# Side-chain changes in a nanobody against a bacterial glutathione S-transferase N-terminal domain protein

A site made largely of loops asks a binder to satisfy exposed backbone groups, cover nonpolar side chains and accommodate nearby charges, all in one pose. Here that site lies on a bacterial glutathione S-transferase N-terminal domain-containing protein, and the binder is a nanobody. All structures are modelled, and each effect reflects a computed assessment of the interface rather than a measurement.

Target sequence: MRVTDYPPPSSSSAGRSDPTSKAPVARQQVELYVTSWCPYCRKAEDFFRARGIPFKSYDIEKDNEAATRKNQLDKEGGVPFAVINGLTIHGFNPEVYADALRDSENAKIP

Starting nanobody: QVQLVESGGGLVQAGDSLRLACAASGITSSLDEMGWFRQAPGKEREYIARIDIRTGRTYYADSVKGRYTISRDNAKNTAYLQMNSLKPEDTANYYCAASASYTRGGRYFFKMYWGQGTQVTVSS

This is the structural model for those sequences.
């Protein structure tokens, strides 16, 4: 397994944050732009599923409007492409995804 | 960039065989897999087969198992699809595809390249 190896989940067993927030988790707005043949896209989807985070997944080979939106946002190309609470993340890495969720939570001002 | 050119399509009779070829050119050193999809009129594009360029490992969709064989010639940057016992329902435009996976800044990316297609028509 060369470039298709996935990094392990970075912190779920050893450094897990205490869910110290007693309020409901802020609503997450997660969009993924994917293709059907993409193994990293499945790993990205699994990342959010495993955490119970709702997301929308757009297959850019089948959804022309989603492909157009992705092209306007993504100057580098490639999939997966994620928008996590307005933060754009190019490519997949679970630590980067987790940081984006944490950073967007910290940046939200009600 | 990578360019893919398919060849070997045409009109054949049911029961015949065809061999498709897909020649890759350009910056091909980054490719991980090559493969084939097909699209019949009015249907969604269907995955058929792929081959890992480095290891030679092959994978097939259930719809074509036992009748199709994918292979490669790395010296020519070419993948082949041998199609046997062809049926009228195999009639489609056949697309070569290639994929590259890469990392940048610790993040993993996947990119696909597509050929223009070659028509296969199987008459009864």

Numbering is sequential along each chain and follows no antibody scheme. Every mutation is in the binder, and each round is compared with the parent, the best design up to that point.

## Round 1: alanine 97 to proline, arginine 104 to threonine, arginine 107 to valine, phenylalanine 110 to leucine

These CDR3 mutations together rank lower than the parent. Originally, Ala97 touches target Trp37, Arg104 forms a salt bridge with target Glu76, and Arg107 hydrogen-bonds to the backbone of target His90. Phe110 lies against target Trp37, Cys38, Pro39 and Val79. The variant cannot be placed reliably, and no single mutation can be blamed.

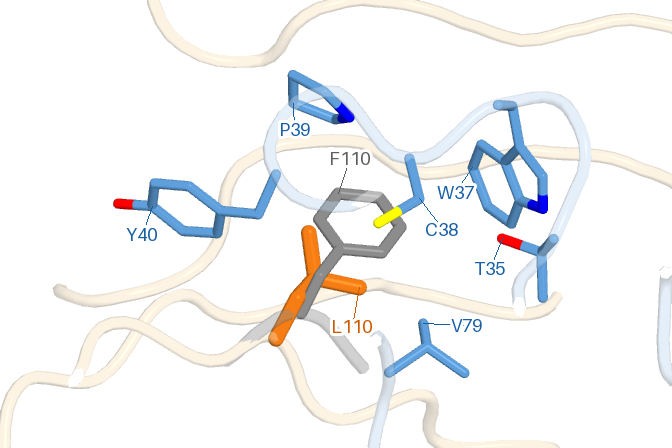
Phenylalanine 110 to leucine near target Trp37, Cys38, Pro39 and Val79, with the old side chain gray, the new one orange and target residues blue. Each close-up shows one of several predicted models, with close polar atoms joined by dashes; the text counts only contacts that most of the models share.

## Round 2: serine 101 to aspartate

Aspartate at this CDR3 position leaves the ranking about level. It rests against target Tyr40 as serine does, while framework Glu44 gains contact with target Lys62. The added charge finds no salt-bridge partner, and the parent stays.

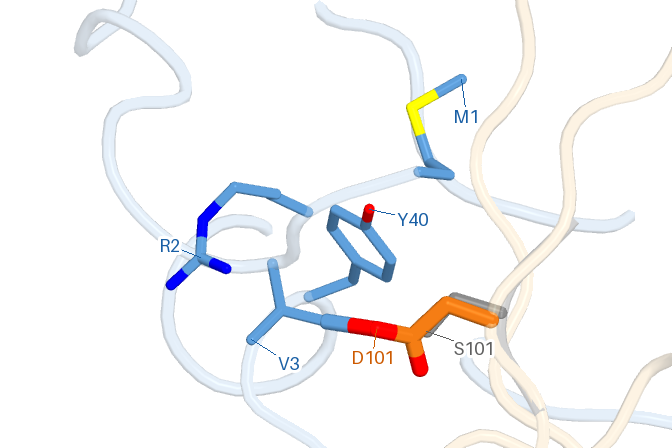
Serine 101 to aspartate, with target Met1, Arg2, Val3 and Tyr40.

## Round 3: serine 101 to valine

With valine, the prediction again shows little change and the parent is retained. Contact with target Tyr40 persists, suggesting that this position accepts small side chains whether polar, charged or nonpolar.

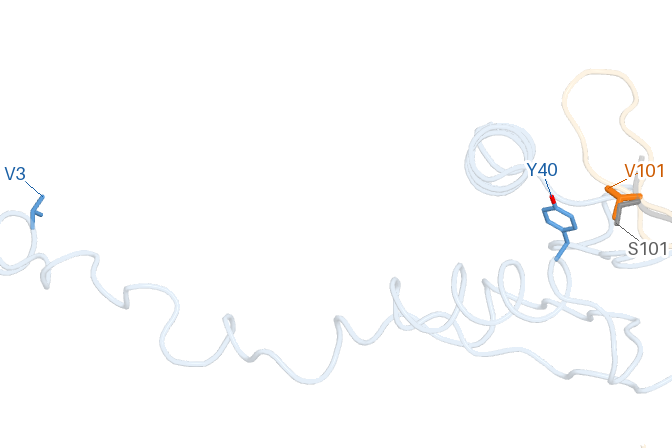
Serine 101 to valine beside target Val3 and Tyr40.

## Round 4: aspartate 32 to glutamine, methionine 34 to tryptophan, arginine 50 to valine, glycine 106 to glutamine

The combination comes out behind in the prediction. In the parent, Asp32 of CDR1 pairs with target Arg2. Arg50 of CDR2 lies against target Trp37, which Met34 only grazes, and the Gly106 backbone in CDR3 hydrogen-bonds to target Asn93. The variant has no dependable pose, so the effects of lost charge and altered size cannot be separated.

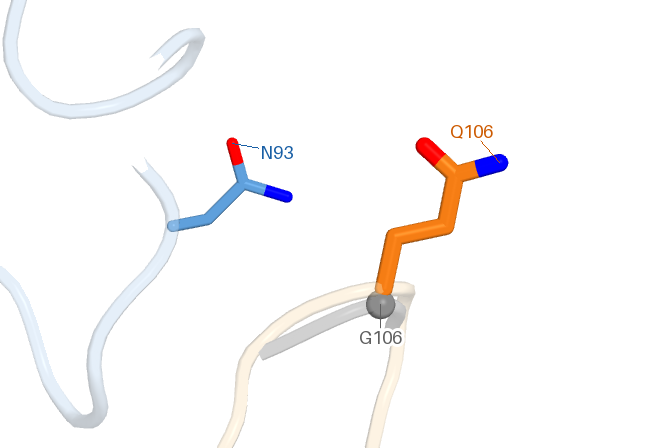
Glycine 106 to glutamine next to target Asn93.

## Round 5: aspartate 32 to tyrosine

This single mutation ranks lower, and the parent stands. Tyrosine cannot reproduce the aspartate's salt bridge with target Arg2, and the model settles on no trustworthy pose. The missing charge, the bulky ring or both may be responsible.

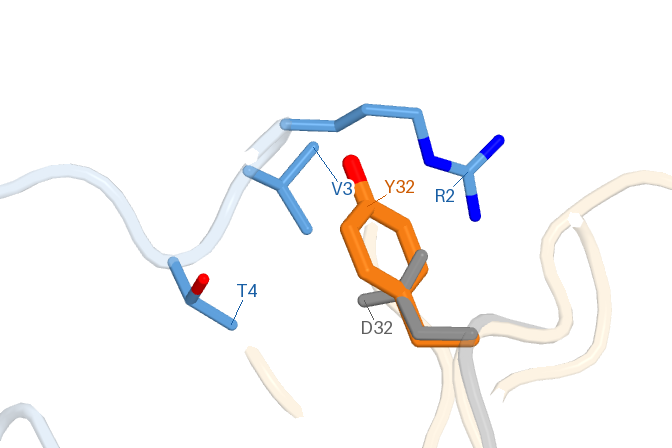
Aspartate 32 to tyrosine, with the variant overlaid on the earlier pose near target Arg2, Val3 and Thr4.

## Round 6: arginine 104 to lysine

Lysine ranks about even with arginine and is not adopted. Although it keeps the positive charge, it loses the salt bridge to target Glu76 and makes no lasting target contact. That ion pair appears to contribute little.

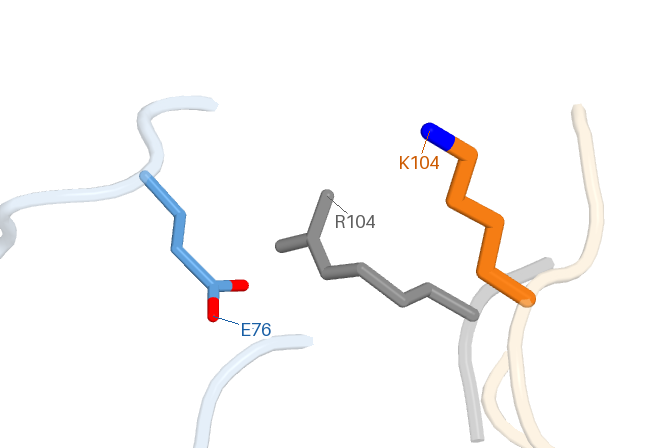
Arginine 104 to lysine, with target Glu76.

## Round 7: threonine 103 to tyrosine

Tyrosine comes out ahead in the prediction, and this variant becomes the parent. Neither the old nor the new CDR3 residue touches the target consistently, so the contacts do not explain the gain.

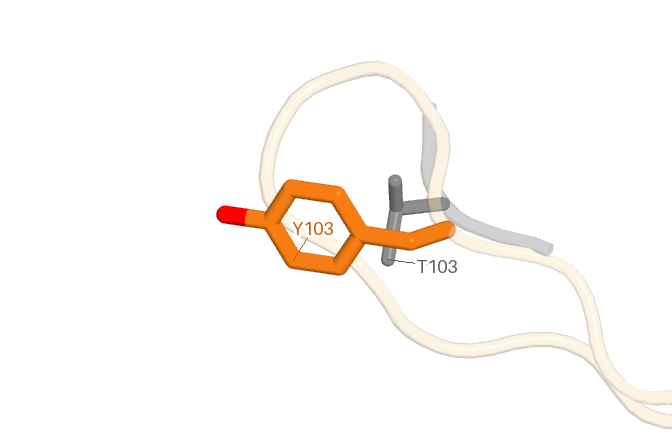
Threonine 103 to tyrosine, with no target residue close enough to be drawn.

## Round 8: methionine 34 to tyrosine, arginine 50 to tryptophan, phenylalanine 110 to isoleucine, methionine 112 to glutamine

This set ranks far lower and is discarded. All four original residues border target Trp37, Met34 only marginally, and the variant yields no reliable pose. New rings at 34 and 50 might crowd the tryptophan, while the changes at 110 and 112 could disturb its nonpolar cover. The round cannot distinguish these possibilities.

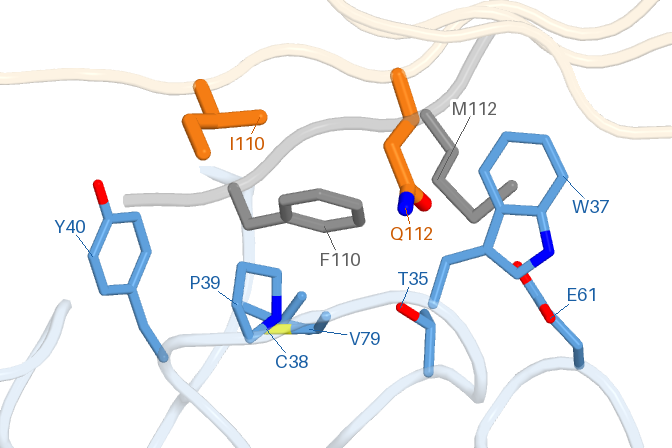
Phenylalanine 110 to isoleucine and methionine 112 to glutamine, overlaid on the earlier pose near target Trp37, Cys38, Pro39, Glu61 and Val79.

## Round 9: glutamate 33 to tyrosine, serine 101 to phenylalanine, phenylalanine 110 to methionine, methionine 112 to aspartate

Together these mutations rank higher, and all are carried forward. In CDR1, Tyr33 lies against target Trp37, which glutamate only brushed. Phe101 keeps target Tyr40 and reaches Tyr6 and Pro39 as well. Met110 gives up target Pro39 but retains Trp37, Cys38 and Val79, including the backbone hydrogen bond with Val79. Asp112 stays against target Trp37 and adds a hydrogen bond to it, although its charge sits close to target Glu61.

Elsewhere, binder Arg45 meets target Glu61 and Lys111 engages target Glu76 and Gly77, while Arg107 and Phe109 lose contact with target Asn93 and Gly91, respectively. Broader aromatic contact and the hydrogen bond to the tryptophan plausibly help, but no mutation is isolated.

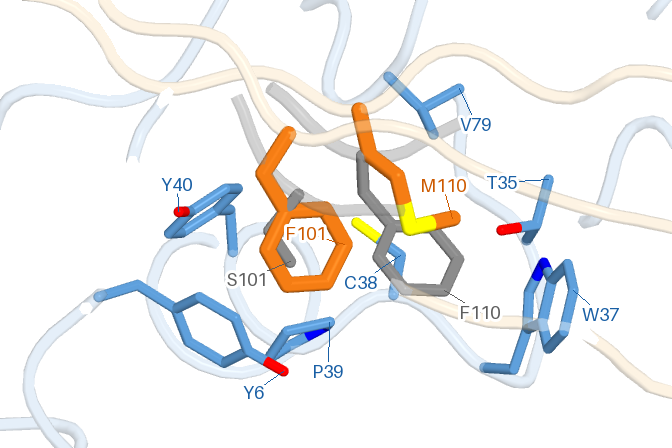
Phenylalanine 110 to methionine and serine 101 to phenylalanine, with target Tyr6, Trp37, Cys38, Pro39, Tyr40 and Val79.

## Round 10: serine 99 to glycine

Glycine puts the design far ahead in the prediction, making it the new parent. Ser99 in CDR3 presses against target Trp37, whereas Gly99 hardly reaches it. Framework Arg45 now forms a salt bridge with target Glu61, Tyr47 meets target Ser36, and Asp112 no longer sits close to the like charge of Glu61. Binder Phe37 loses contact with target Glu61, and Met110 no longer rests against target Val79, though their backbone bond remains.

Removing the side chain may give the tryptophan room, or let the loop flex, so that the surrounding surfaces fit better.

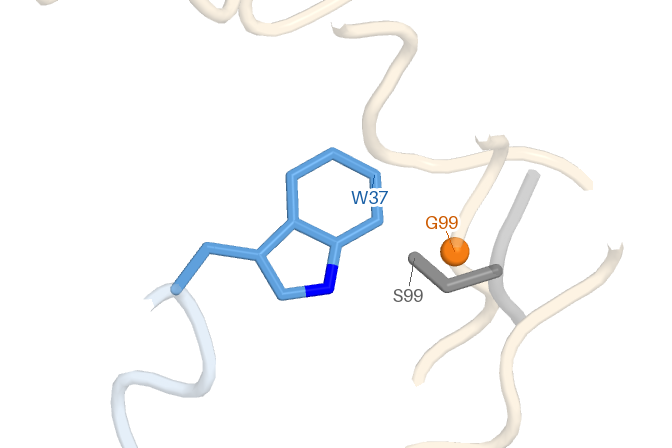
Serine 99 to glycine beside target Trp37.

## Round 11: alanine 97 to tryptophan

The tryptophan variant ranks far lower and is dropped. Trp97 keeps alanine's contact with target Trp37 and adds target Tyr6. However, framework Glu44, Arg45 and Tyr47 lose their respective interactions with target Lys62, Glu61 and Ser36. The large ring probably props this side of the interface apart, costing more than its added contact provides.

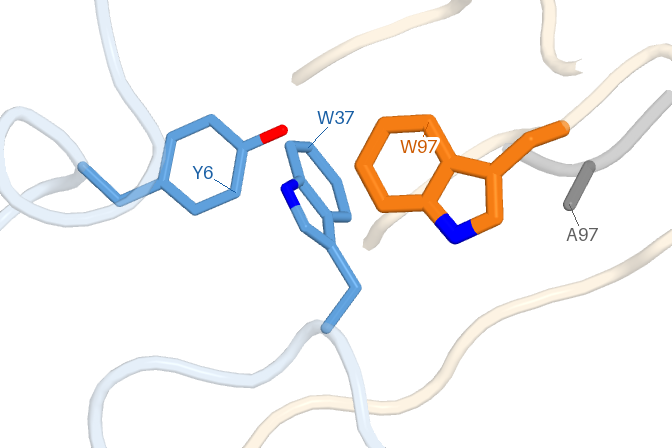
Alanine 97 to tryptophan, with target Tyr6 and Trp37.

## Round 12: tyrosine 103 to histidine

Histidine makes little difference to the ranking, so tyrosine stays. In the current parent, Tyr103 touches target Met1 and Val3 and shares a backbone hydrogen bond with Met1. His103 maintains none of this, and binder Arg54 loses contact with target Thr4. These interactions seem dispensable and do not account for tyrosine's earlier advantage over threonine.

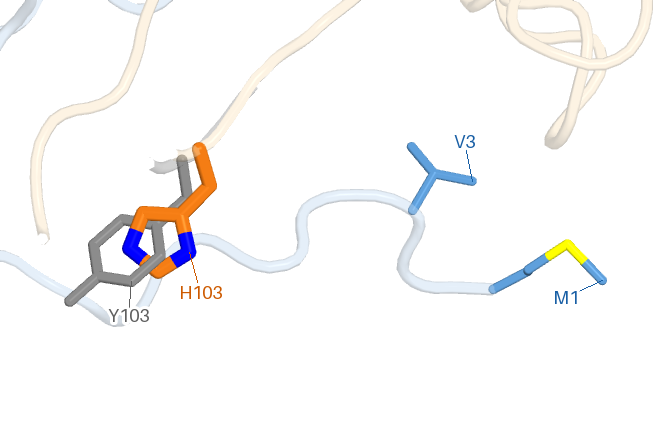
Tyrosine 103 to histidine near target Met1 and Val3.

## Round 13: arginine 54 to lysine

This CDR2 mutation ranks roughly level and is not kept. Arg54 touches target Thr4 and hydrogen-bonds to its backbone, whereas lysine has no persistent partner. Binder Ser30 and Asp32 also lose their hydrogen bond and salt bridge to target Arg2, and Phe101 loses its backbone bond with target Val3. The target's N-terminal segment appears loosely held, and a lost salt bridge may not fully explain round 5.

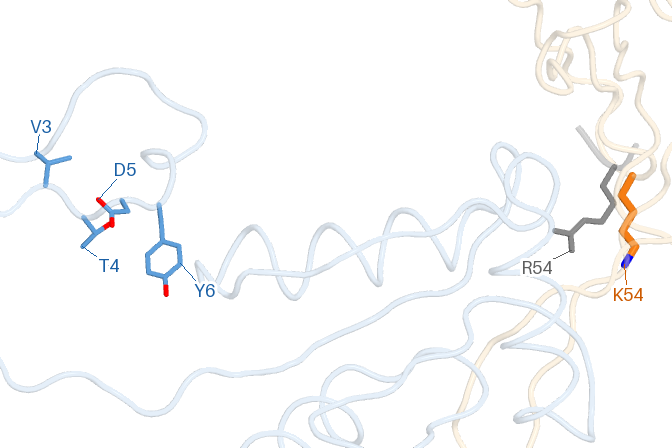
Arginine 54 to lysine alongside target Val3, Thr4, Asp5 and Tyr6.

## Round 14: tyrosine 108 to glycine

Removing this CDR3 side chain leaves the prediction about the same, and the parent is unchanged. The ring's contacts with target Val3, Pro9 and Tyr40 disappear, as do some N-terminal contacts of binder Ser30, Arg54 and Phe101. The backbone hydrogen bond with target Phe92 survives, suggesting that the main chain matters more here than the ring.

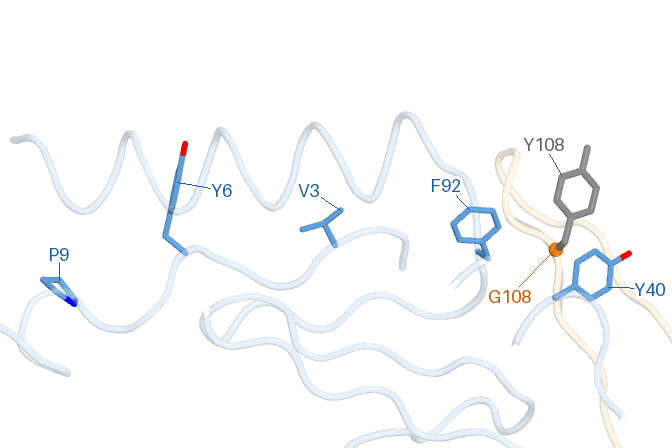
Tyrosine 108 to glycine, with target Val3, Tyr6, Pro9, Tyr40 and Phe92.

## Round 15: serine 30 to aspartate

Aspartate in this CDR1 position comes out far behind in the prediction and is rejected. It still touches target Arg2, but a salt bridge replaces serine's backbone hydrogen bond and the pose shifts. Binder Arg54 loses target Thr4, and Phe101 and Tyr103 lose interactions with target Val3. Because similar losses are tolerated in other rounds, the shift itself is the likelier cause.

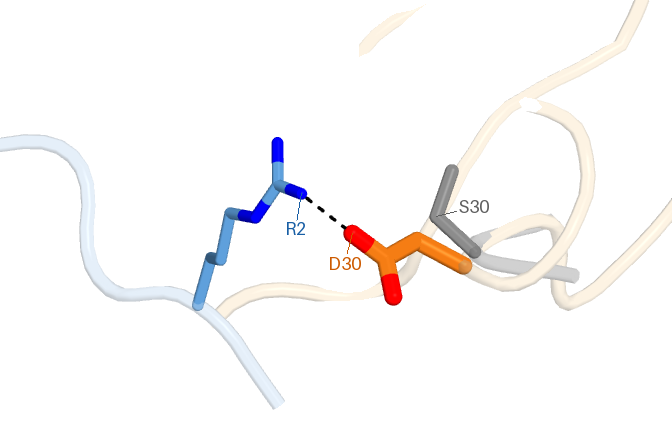
Serine 30 to aspartate near target Arg2, with the old binder overlaid on the new pose.

## Round 16: tyrosine 108 to serine

Serine ranks close to the parent, which is retained. It keeps contact with target Tyr40 and the backbone bond with target Phe92, but no longer reaches Val3 or Pro9. Binder Phe101 and Tyr103 lose their backbone bonds to the target's N-terminus. As with glycine, the ring at 108 appears optional.

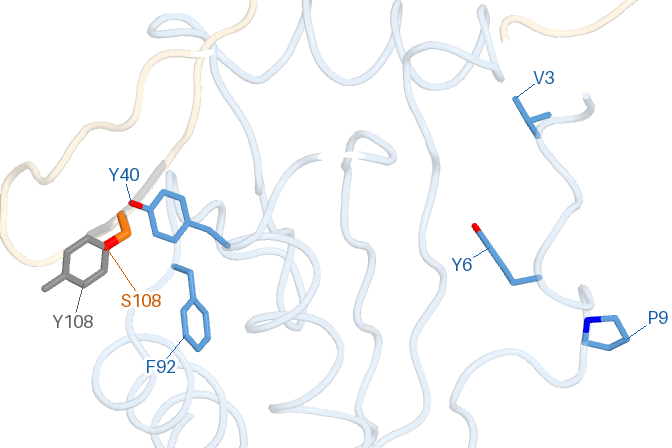
Tyrosine 108 to serine, with target Val3, Tyr6, Pro9, Tyr40 and Phe92.

## Round 17: methionine 110 to tyrosine

With tyrosine, the design ranks far lower. The new residue preserves methionine's contacts with target Trp37 and Cys38 and the backbone bond with target Val79. However, binder Tyr33 and Tyr47 lose target Trp37, Tyr47 also loses target Ser36, and Asp112 again approaches target Glu61. Phenylalanine occupies this position in earlier parents, so a ring is not excluded in itself. The added hydroxyl, or a rigid ring among the revised neighbours, may disturb the fit.

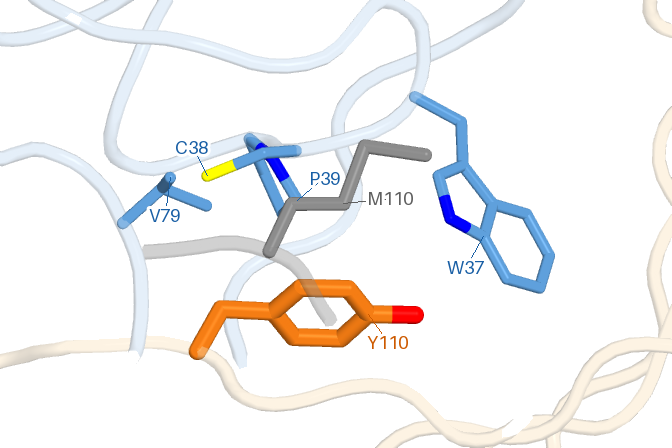
Methionine 110 to tyrosine beside target Trp37, Cys38, Pro39 and Val79.

## The resulting design

The best design is the parent established in round 10. It carries glutamate 33 to tyrosine, serine 99 to glycine, serine 101 to phenylalanine, threonine 103 to tyrosine, phenylalanine 110 to methionine and methionine 112 to aspartate. It ranks far higher than the starting nanobody, and its interface is predicted with confidence.

Final nanobody: QVQLVESGGGLVQAGDSLRLACAASGITSSLDYMGWFRQAPGKEREYIARIDIRTGRTYYADSVKGRYTISRDNAKNTAYLQMNSLKPEDTANYYCAAGAFYYRGGRYFMKDYWGQGTQVTVSS

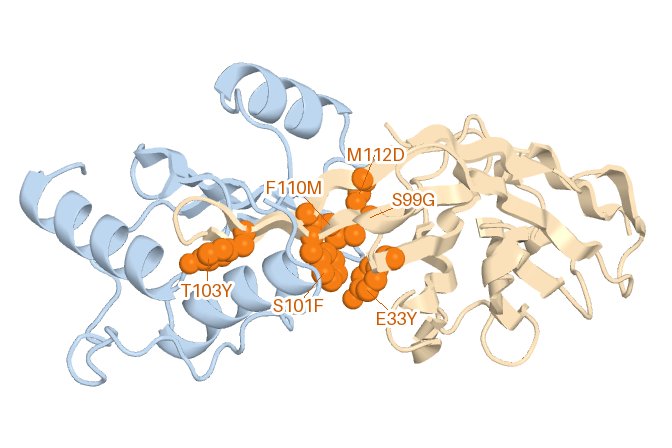
The whole final complex, with the target pale blue, the binder pale orange and the side chains that differ from the start as orange spheres.

## What the predictions favor at this site

The predictions favor a roomy enclosure for target Trp37. Binder Tyr33, Phe37, Tyr47, Arg50 and Met110 line it, Asp112 supplies a hydrogen bond, and positions 97 and 99 do best small, as alanine and glycine. Beside it, Phe101 covers target Pro39 and Tyr40. The residues at 33, 101, 110 and 112 are supported as a set, without individual credit.

Backbone hydrogen bonds from binder positions 108 and 110 to target Phe92 and Val79 appear to anchor CDR3, while framework Arg45 provides a positive partner for target Glu61. Tyrosine is preferred over threonine at 103, with histidine a comparable alternative in the later parent. Lysine is tolerated at 54 and 104, as are small residues at 108.

The changes to avoid are tryptophan at 97, tyrosine at 110 or 32, and aspartate at 30. An added contact or salt bridge is expected to help only if the surrounding fit, especially around target Trp37, is preserved.